Designing a minibinder against a Methanobrevibacter DUF4258 protein

A phenylalanine lies on a strand in the middle of this binding site, with leucine and valine nearby and many lysines and arginines around them. The site belongs to the target, a DUF4258 domain-containing protein from Methanobrevibacter.

Target sequence: MIVIKYTVSDMEFILEKLRNNKHIIITDSEHFLDNTKRKYCEYDTVYNLIKNDLPVYMKISKNNKFLVFYNHPESDKYHVKVVIFIKSLDEIRLVTTFPTERRRGKFHD

The starting binder, a helical design of 66 residues: MSKEERERTYKELAKKADNARKNGYKEKADAYQFMSDFYEYMDDDEEEPSEGEKKILKEMRDIAEN

All structures and binding outcomes here are computed, and none has been measured. Substitutions are always in the binder. Each mutant is built on and compared with the current lead, initially the starting design, which changes only where stated.

1. What happens on changing arginine 21 to glutamine, aspartate 30 to asparagine, phenylalanine 34 to tyrosine and glutamate 51 to lysine? Arg21 pairs with target Glu30 and Asp34, and Asp30 with target Lys37. Phe34 rests against target Asn35, Arg38, Phe98 and Pro99, while Glu51 grazes target Glu101. Result: The mutant is computed to be unfavorable. Those salt bridges vanish and Tyr34 leaves target Arg38 and Pro99; either loss could contribute.

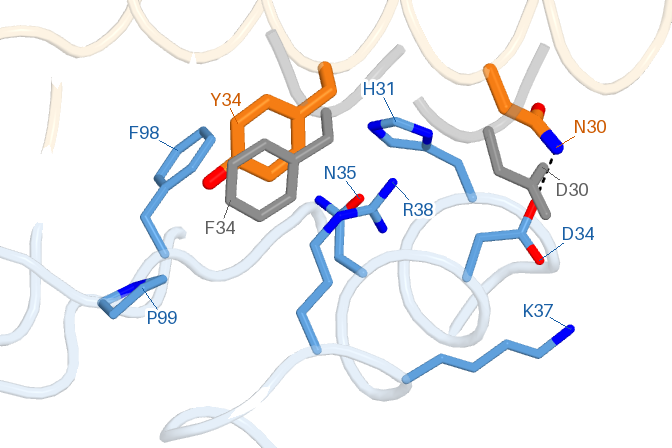
Phenylalanine 34 to tyrosine and aspartate 30 to asparagine, with old side chains gray, new ones orange, and target residues including Asp34 and Phe98 blue. Each close-up shows one of several predicted models, with close polar atoms joined by dashes; the description keeps to bonds found in a majority of the models.

2. How do lysine 26 to histidine, phenylalanine 38 to arginine, tyrosine 41 to phenylalanine and serine 50 to valine fare? Lys26 pairs with target Asp34, Phe38 touches target Phe98, and Tyr41 and Ser50 hydrogen-bond to target Lys65 and Glu101, respectively. Result: Together they are predicted to be damaging. The salt bridge and both hydrogen bonds go, and arginine may suit the aromatic neighbor poorly.

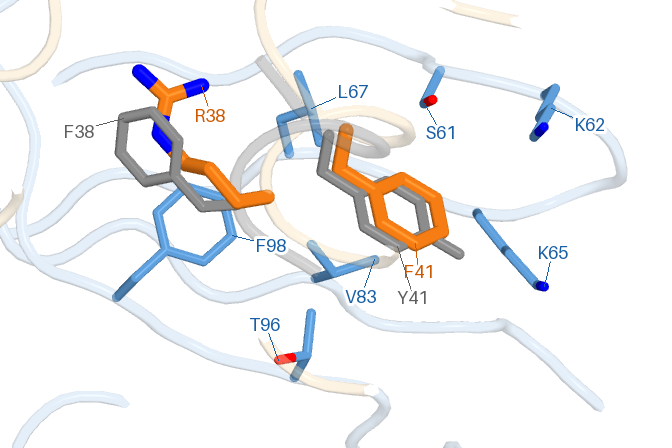
Tyrosine 41 to phenylalanine and phenylalanine 38 to arginine, near target Lys65, Leu67 and Phe98.

3. What about glutamate 40 to tryptophan, serine 50 to lysine and glutamate 51 to lysine? Glu40 pairs with target Lys62, and the others adjoin target Glu101. Result: This set is predicted to be severely damaging. No reliable binding geometry emerges, leaving the cause uncertain.

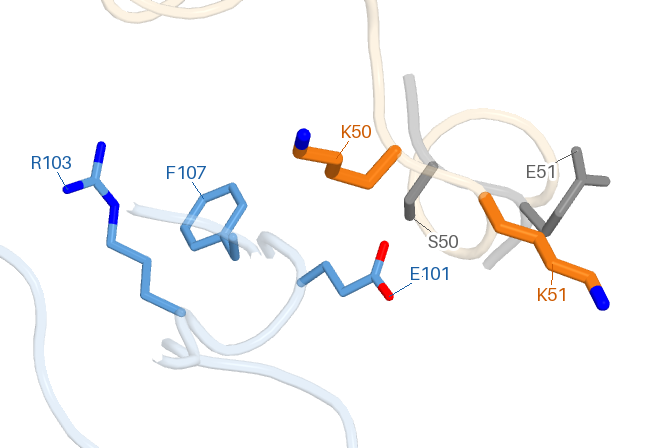
Serine 50 and glutamate 51 to lysine, near target Glu101 and Arg103.

4. What follows from phenylalanine 34 to leucine, glutamate 48 to leucine and serine 50 to threonine? Phe34, on helix 2, reaches from target Asn35 to Phe98; in the loop, Glu48 grazes target Arg103 and Ser50 bonds to target Glu101. Result: The combination is computed to be unfavorable. Thr50 preserves the hydrogen bond, but Leu34 retains only target Asn35, suggesting that the ring is missed.

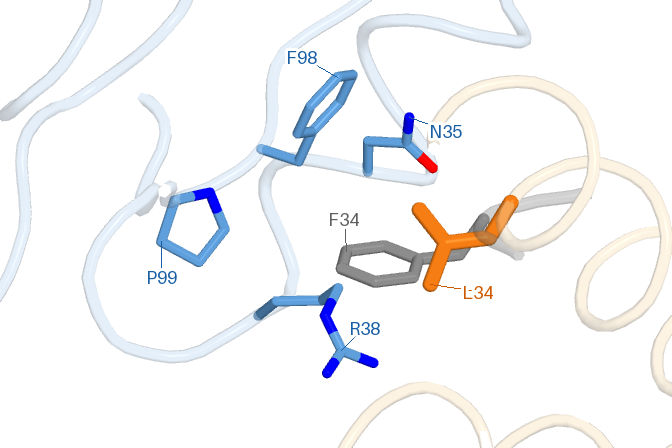
Phenylalanine 34 to leucine, near target Asn35, Arg38 and Phe98.

5. What does glutamate 53 to tyrosine do alone? This helix 3 glutamate hydrogen-bonds to target Thr100 and the Glu101 backbone, and pairs with target Arg103. Result: It is predicted to be highly damaging. Tyrosine bonds to the backbone of target Pro99 instead, apparently a poor exchange for the carboxylate's network.

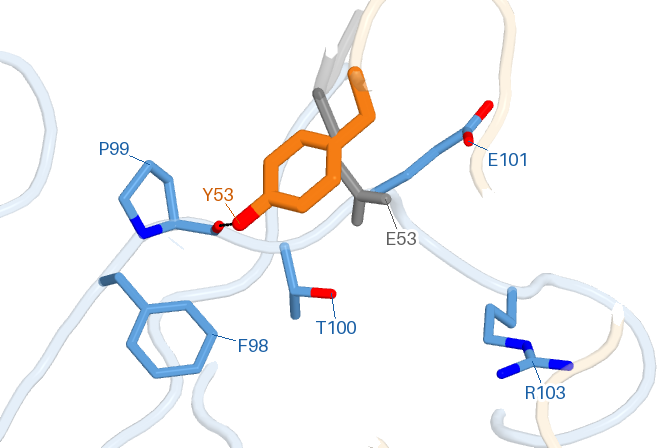
Glutamate 53 to tyrosine, near target Pro99, Thr100 and Arg103.

6. What comes of lysine 26 to alanine, glutamine 33 to arginine, glutamate 40 to serine and glutamate 48 to arginine? Lys26 and Glu40 pair with target Asp34 and Lys62, Gln33 hydrogen-bonds to target His31, and Glu48 grazes target Arg103. Result: The mutant is computed to be strongly unfavorable. Ser40 and Arg48 make backbone hydrogen bonds, but both salt bridges and the glutamine's bond disappear. Added positive charge probably also suits this basic surface badly.

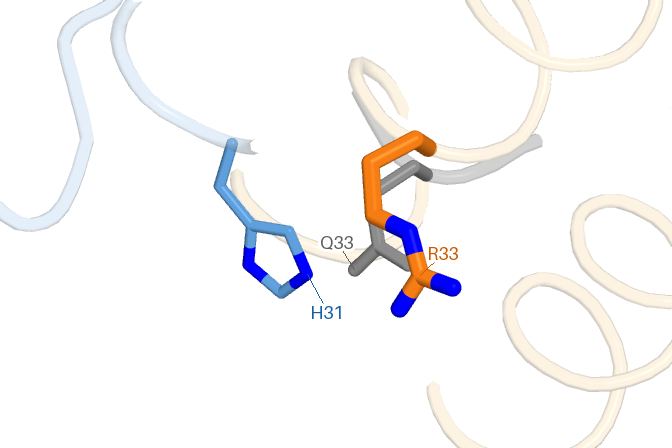
Glutamine 33 to arginine, beside target His31.

7. How does methionine 60 to glutamate fare, where helix 3 leans on target Arg38? Result: The substitution is predicted to be advantageous and enters the current lead. Glu60 keeps the contact and adds a salt bridge to that arginine, the likely source of the gain.

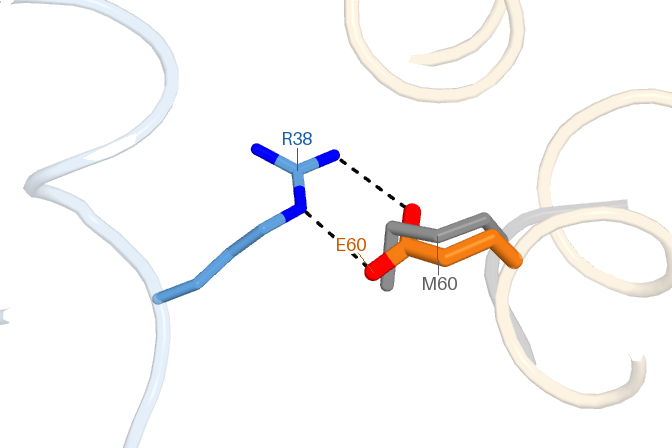
Methionine 60 to glutamate, beside target Arg38.

8. What about lysine 26 to arginine, aspartate 30 to asparagine and glutamate 60 to arginine? The first two contact target Asp34, and Glu60 pairs with target Arg38. Result: These are computed to be very unfavorable. Asn30 gains a hydrogen bond, but Arg26 disengages and Arg60 faces another arginine, plausibly turning attraction into repulsion.

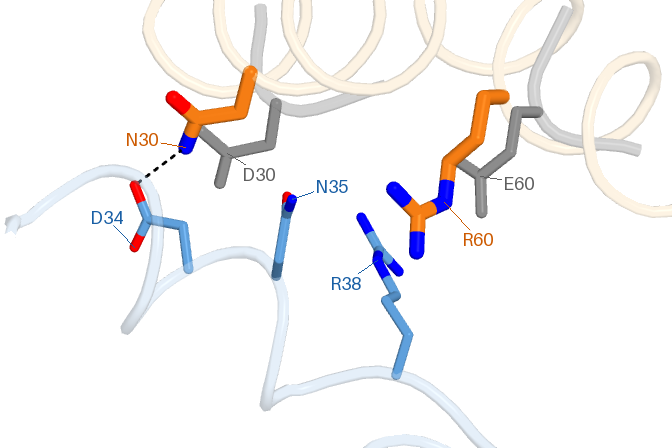
Aspartate 30 to asparagine and glutamate 60 to arginine, near target Asp34 and Arg38.

9. What is the effect of phenylalanine 38 to isoleucine, where helix 2 meets target Phe98? Result: The substitution is predicted to be highly damaging. Ile38 still touches that ring, so the local contact explains little. Contacts rearrange elsewhere, with binder Ser50 and Glu53 losing hydrogen bonds to target Glu101.

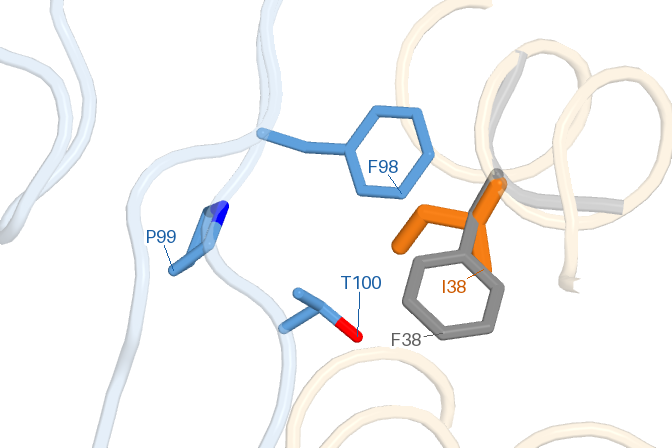
Phenylalanine 38 to isoleucine, beside target Phe98.

10. What happens with alanine 31 to aspartate, tyrosine 41 to methionine, isoleucine 56 to tyrosine and glutamate 60 to tryptophan? Tyr41 nestles among target Lys65, Leu67, Val83 and Thr96, Ile56 touches target Tyr78, and Ala31 grazes Glu60's partner, target Arg38. Result: The mutant is computed to be strongly unfavorable. The complex cannot be modelled reliably; removing the well-packed tyrosine is one possible cause.

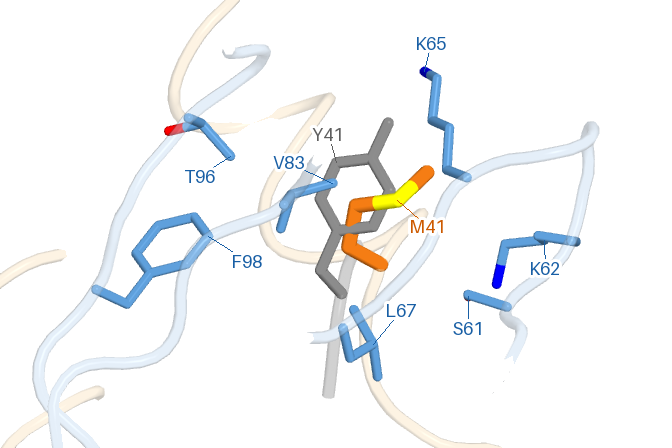
Tyrosine 41 to methionine, among target Lys65, Leu67 and Val83.

11. How do glutamine 33 to alanine, phenylalanine 34 to tyrosine and aspartate 43 to arginine fare? Gln33 touches target His31, Phe34's neighbors include target Asn35 and Arg38, and Asp43 pairs with target Lys106. Result: They are predicted to be damaging. Ala33 scarcely reaches the histidine, Tyr34 keeps only target Phe98 and Pro99, and the salt bridge goes, so the cost may be shared.

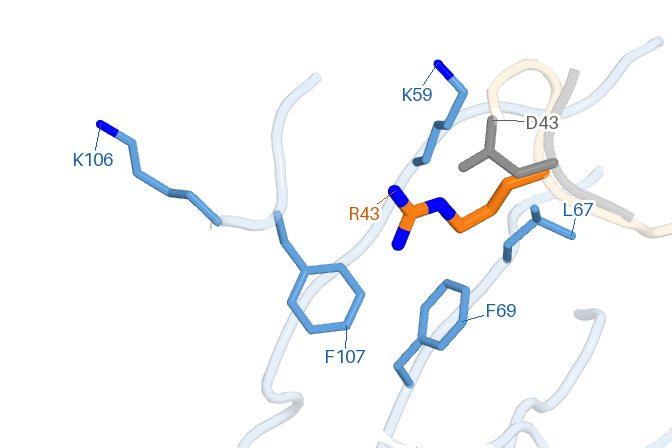
Aspartate 43 to arginine, near target Lys59 and Lys106.

12. What follows from aspartate 30 to serine, phenylalanine 34 to glutamate, phenylalanine 38 to valine and glutamate 53 to phenylalanine? Asp30 touches target Asp34, both rings meet target Phe98, and Glu53 pairs with target Arg103. Result: This set is predicted to be severely damaging. The binder shifts, perhaps because Glu34 makes little contact and Phe53 cannot supply the carboxylate's bonds.

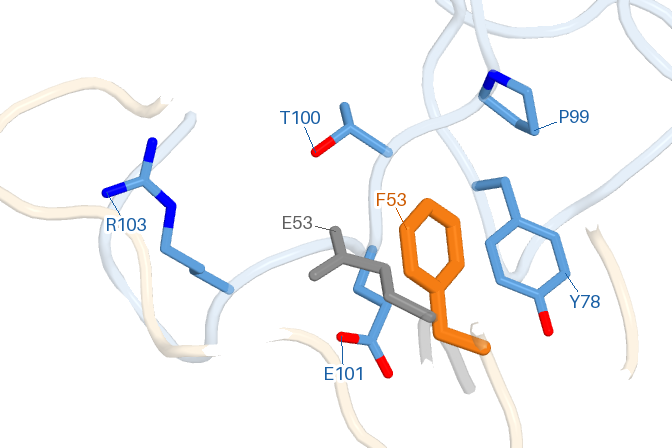
Glutamate 53 to phenylalanine, near target Tyr78, Thr100 and Arg103.

13. What does glycine 52 to isoleucine do? This helix 3 glycine bonds through its backbone to target Glu101. Result: It is predicted to be tolerated, with essentially no change, and is not carried forward. New packing against target Tyr78 and Glu101 may offset the lost hydrogen bond.

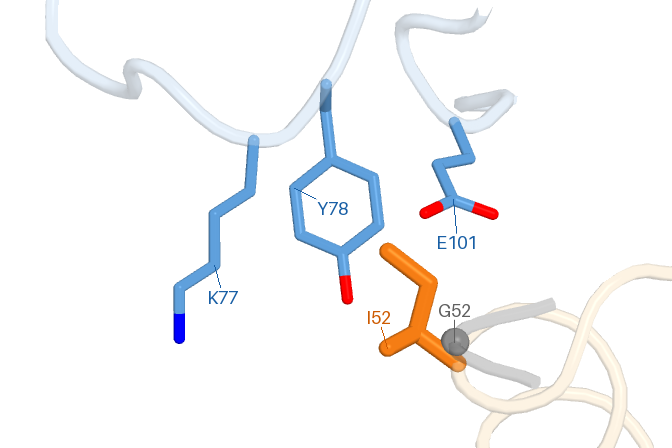
Glycine 52 to isoleucine, near target Tyr78 and Glu101.

14. What if aspartate 30 to glutamate and glutamate 51 to aspartate accompany glycine 52 to isoleucine? Asp30 touches target Asp34, and the others adjoin target Glu101. Result: The mutant is computed to be favorable and becomes the current lead. The longer Glu30 reaches target Lys37, Asp51 has no lasting contact, and Ile52 packs as before. Since isoleucine alone was neutral, the gain probably involves the other substitutions.

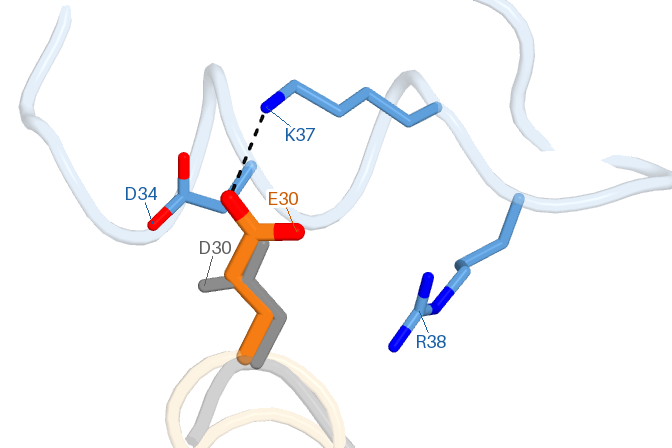
Aspartate 30 to glutamate, near target Asp34 and Lys37.

15. What about reverting glutamate 60 to methionine, where the acid pairs with target Arg38? Result: The reversion is computed to be neutral, and the current lead keeps Glu60. Methionine still lies against the arginine, suggesting that the salt bridge is dispensable in this background.

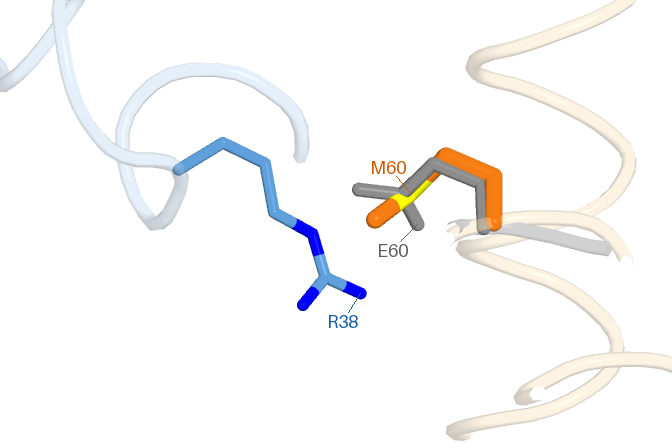
Glutamate 60 to methionine, beside target Arg38.

16. How does phenylalanine 34 to asparagine fare, amid target Asn35, Arg38, Phe98 and Pro99? Result: This single substitution is predicted to be highly damaging. Asparagine only brushes the surface, and is probably too small and polar to replace the ring.

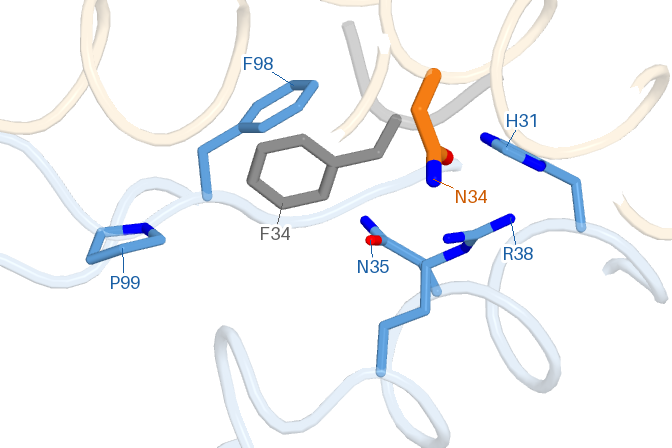
Phenylalanine 34 to asparagine, near target Asn35, Arg38 and Phe98.

17. What comes of glutamate 30 to glutamine, alanine 31 to glutamine, glutamate 40 to arginine and aspartate 45 to phenylalanine? The acids pair with target Lys37, Lys62 and Lys106, respectively, and Ala31 grazes target Arg38. Result: The combination is computed to be very unfavorable. No dependable complex is predicted, plausibly because the lysines lose their acidic partners.

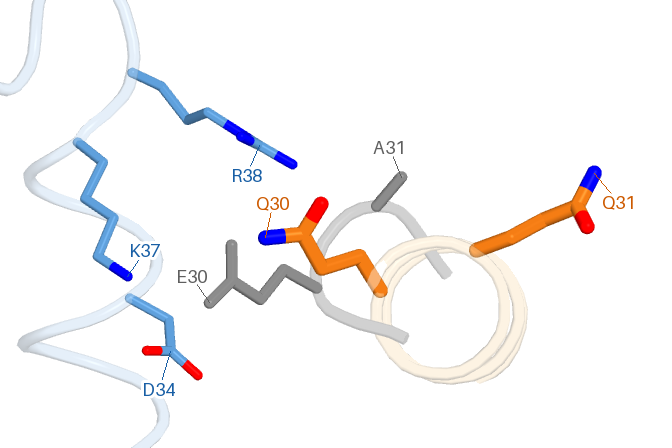
Glutamate 30 and alanine 31 to glutamine, laid onto the earlier design's pose near target Asp34, Lys37 and Arg38.

18. What happens with glutamate 4 to lysine, asparagine 19 to glutamate, phenylalanine 38 to isoleucine and glutamate 60 to methionine? The first two, on helix 1, lack lasting target contacts; Phe38 meets target Phe98, and Glu60 pairs with target Arg38. Result: The mutant is predicted to be advantageous and becomes the current lead. Ile38 keeps its neighbor, Met60 and Phe34 reach target Tyr40, and binder Glu30 pairs with target Arg38, while Lys4 and Glu19 remain unengaged. No single substitution can take the credit, and the contrast with mutant 9 suggests that Ile38's effect depends on its surroundings.

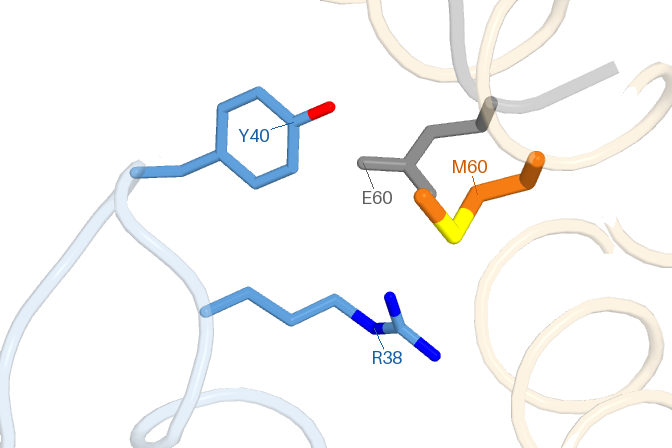
Glutamate 60 to methionine, near target Arg38 and Tyr40.

Mutant 18 is the best overall and is computed to be far more favorable than the start. It carries Lys4, Glu19, Glu30, Ile38, Asp51 and Ile52, with the original Met60 restored.

Final sequence: MSKKERERTYKELAKKADEARKNGYKEKAEAYQFMSDIYEYMDDDEEEPSDIEKKILKEMRDIAEN

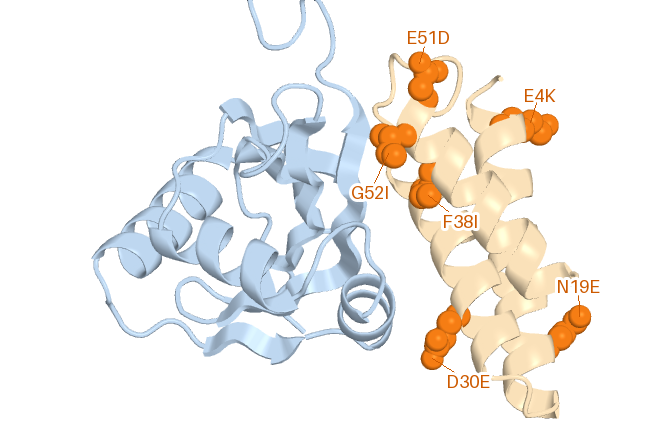
The final complex, with the target pale blue, the binder pale orange and side chains that differ from the start as orange spheres.

The predictions favor a binder whose helix 2 presents aromatic side chains flanked by acids. Phenylalanine is preferred at position 34, beside target Phe98 and Arg38. Tyr41 fills the patch around target Leu67 and Val83 while bonding to target Lys65, although it was never varied alone. Acids at binder positions 30, 40, 43, 46 and 53 meet the target's lysines and arginines, with the clearest evidence at 53. Other preferences depend on context: phenylalanine or isoleucine at 38, glycine or isoleucine at 52, and methionine or glutamate at 60. The predictions argue against small or polar replacements for Phe34, aromatic rings at 53, and combinations that trade interface acids for positive charges.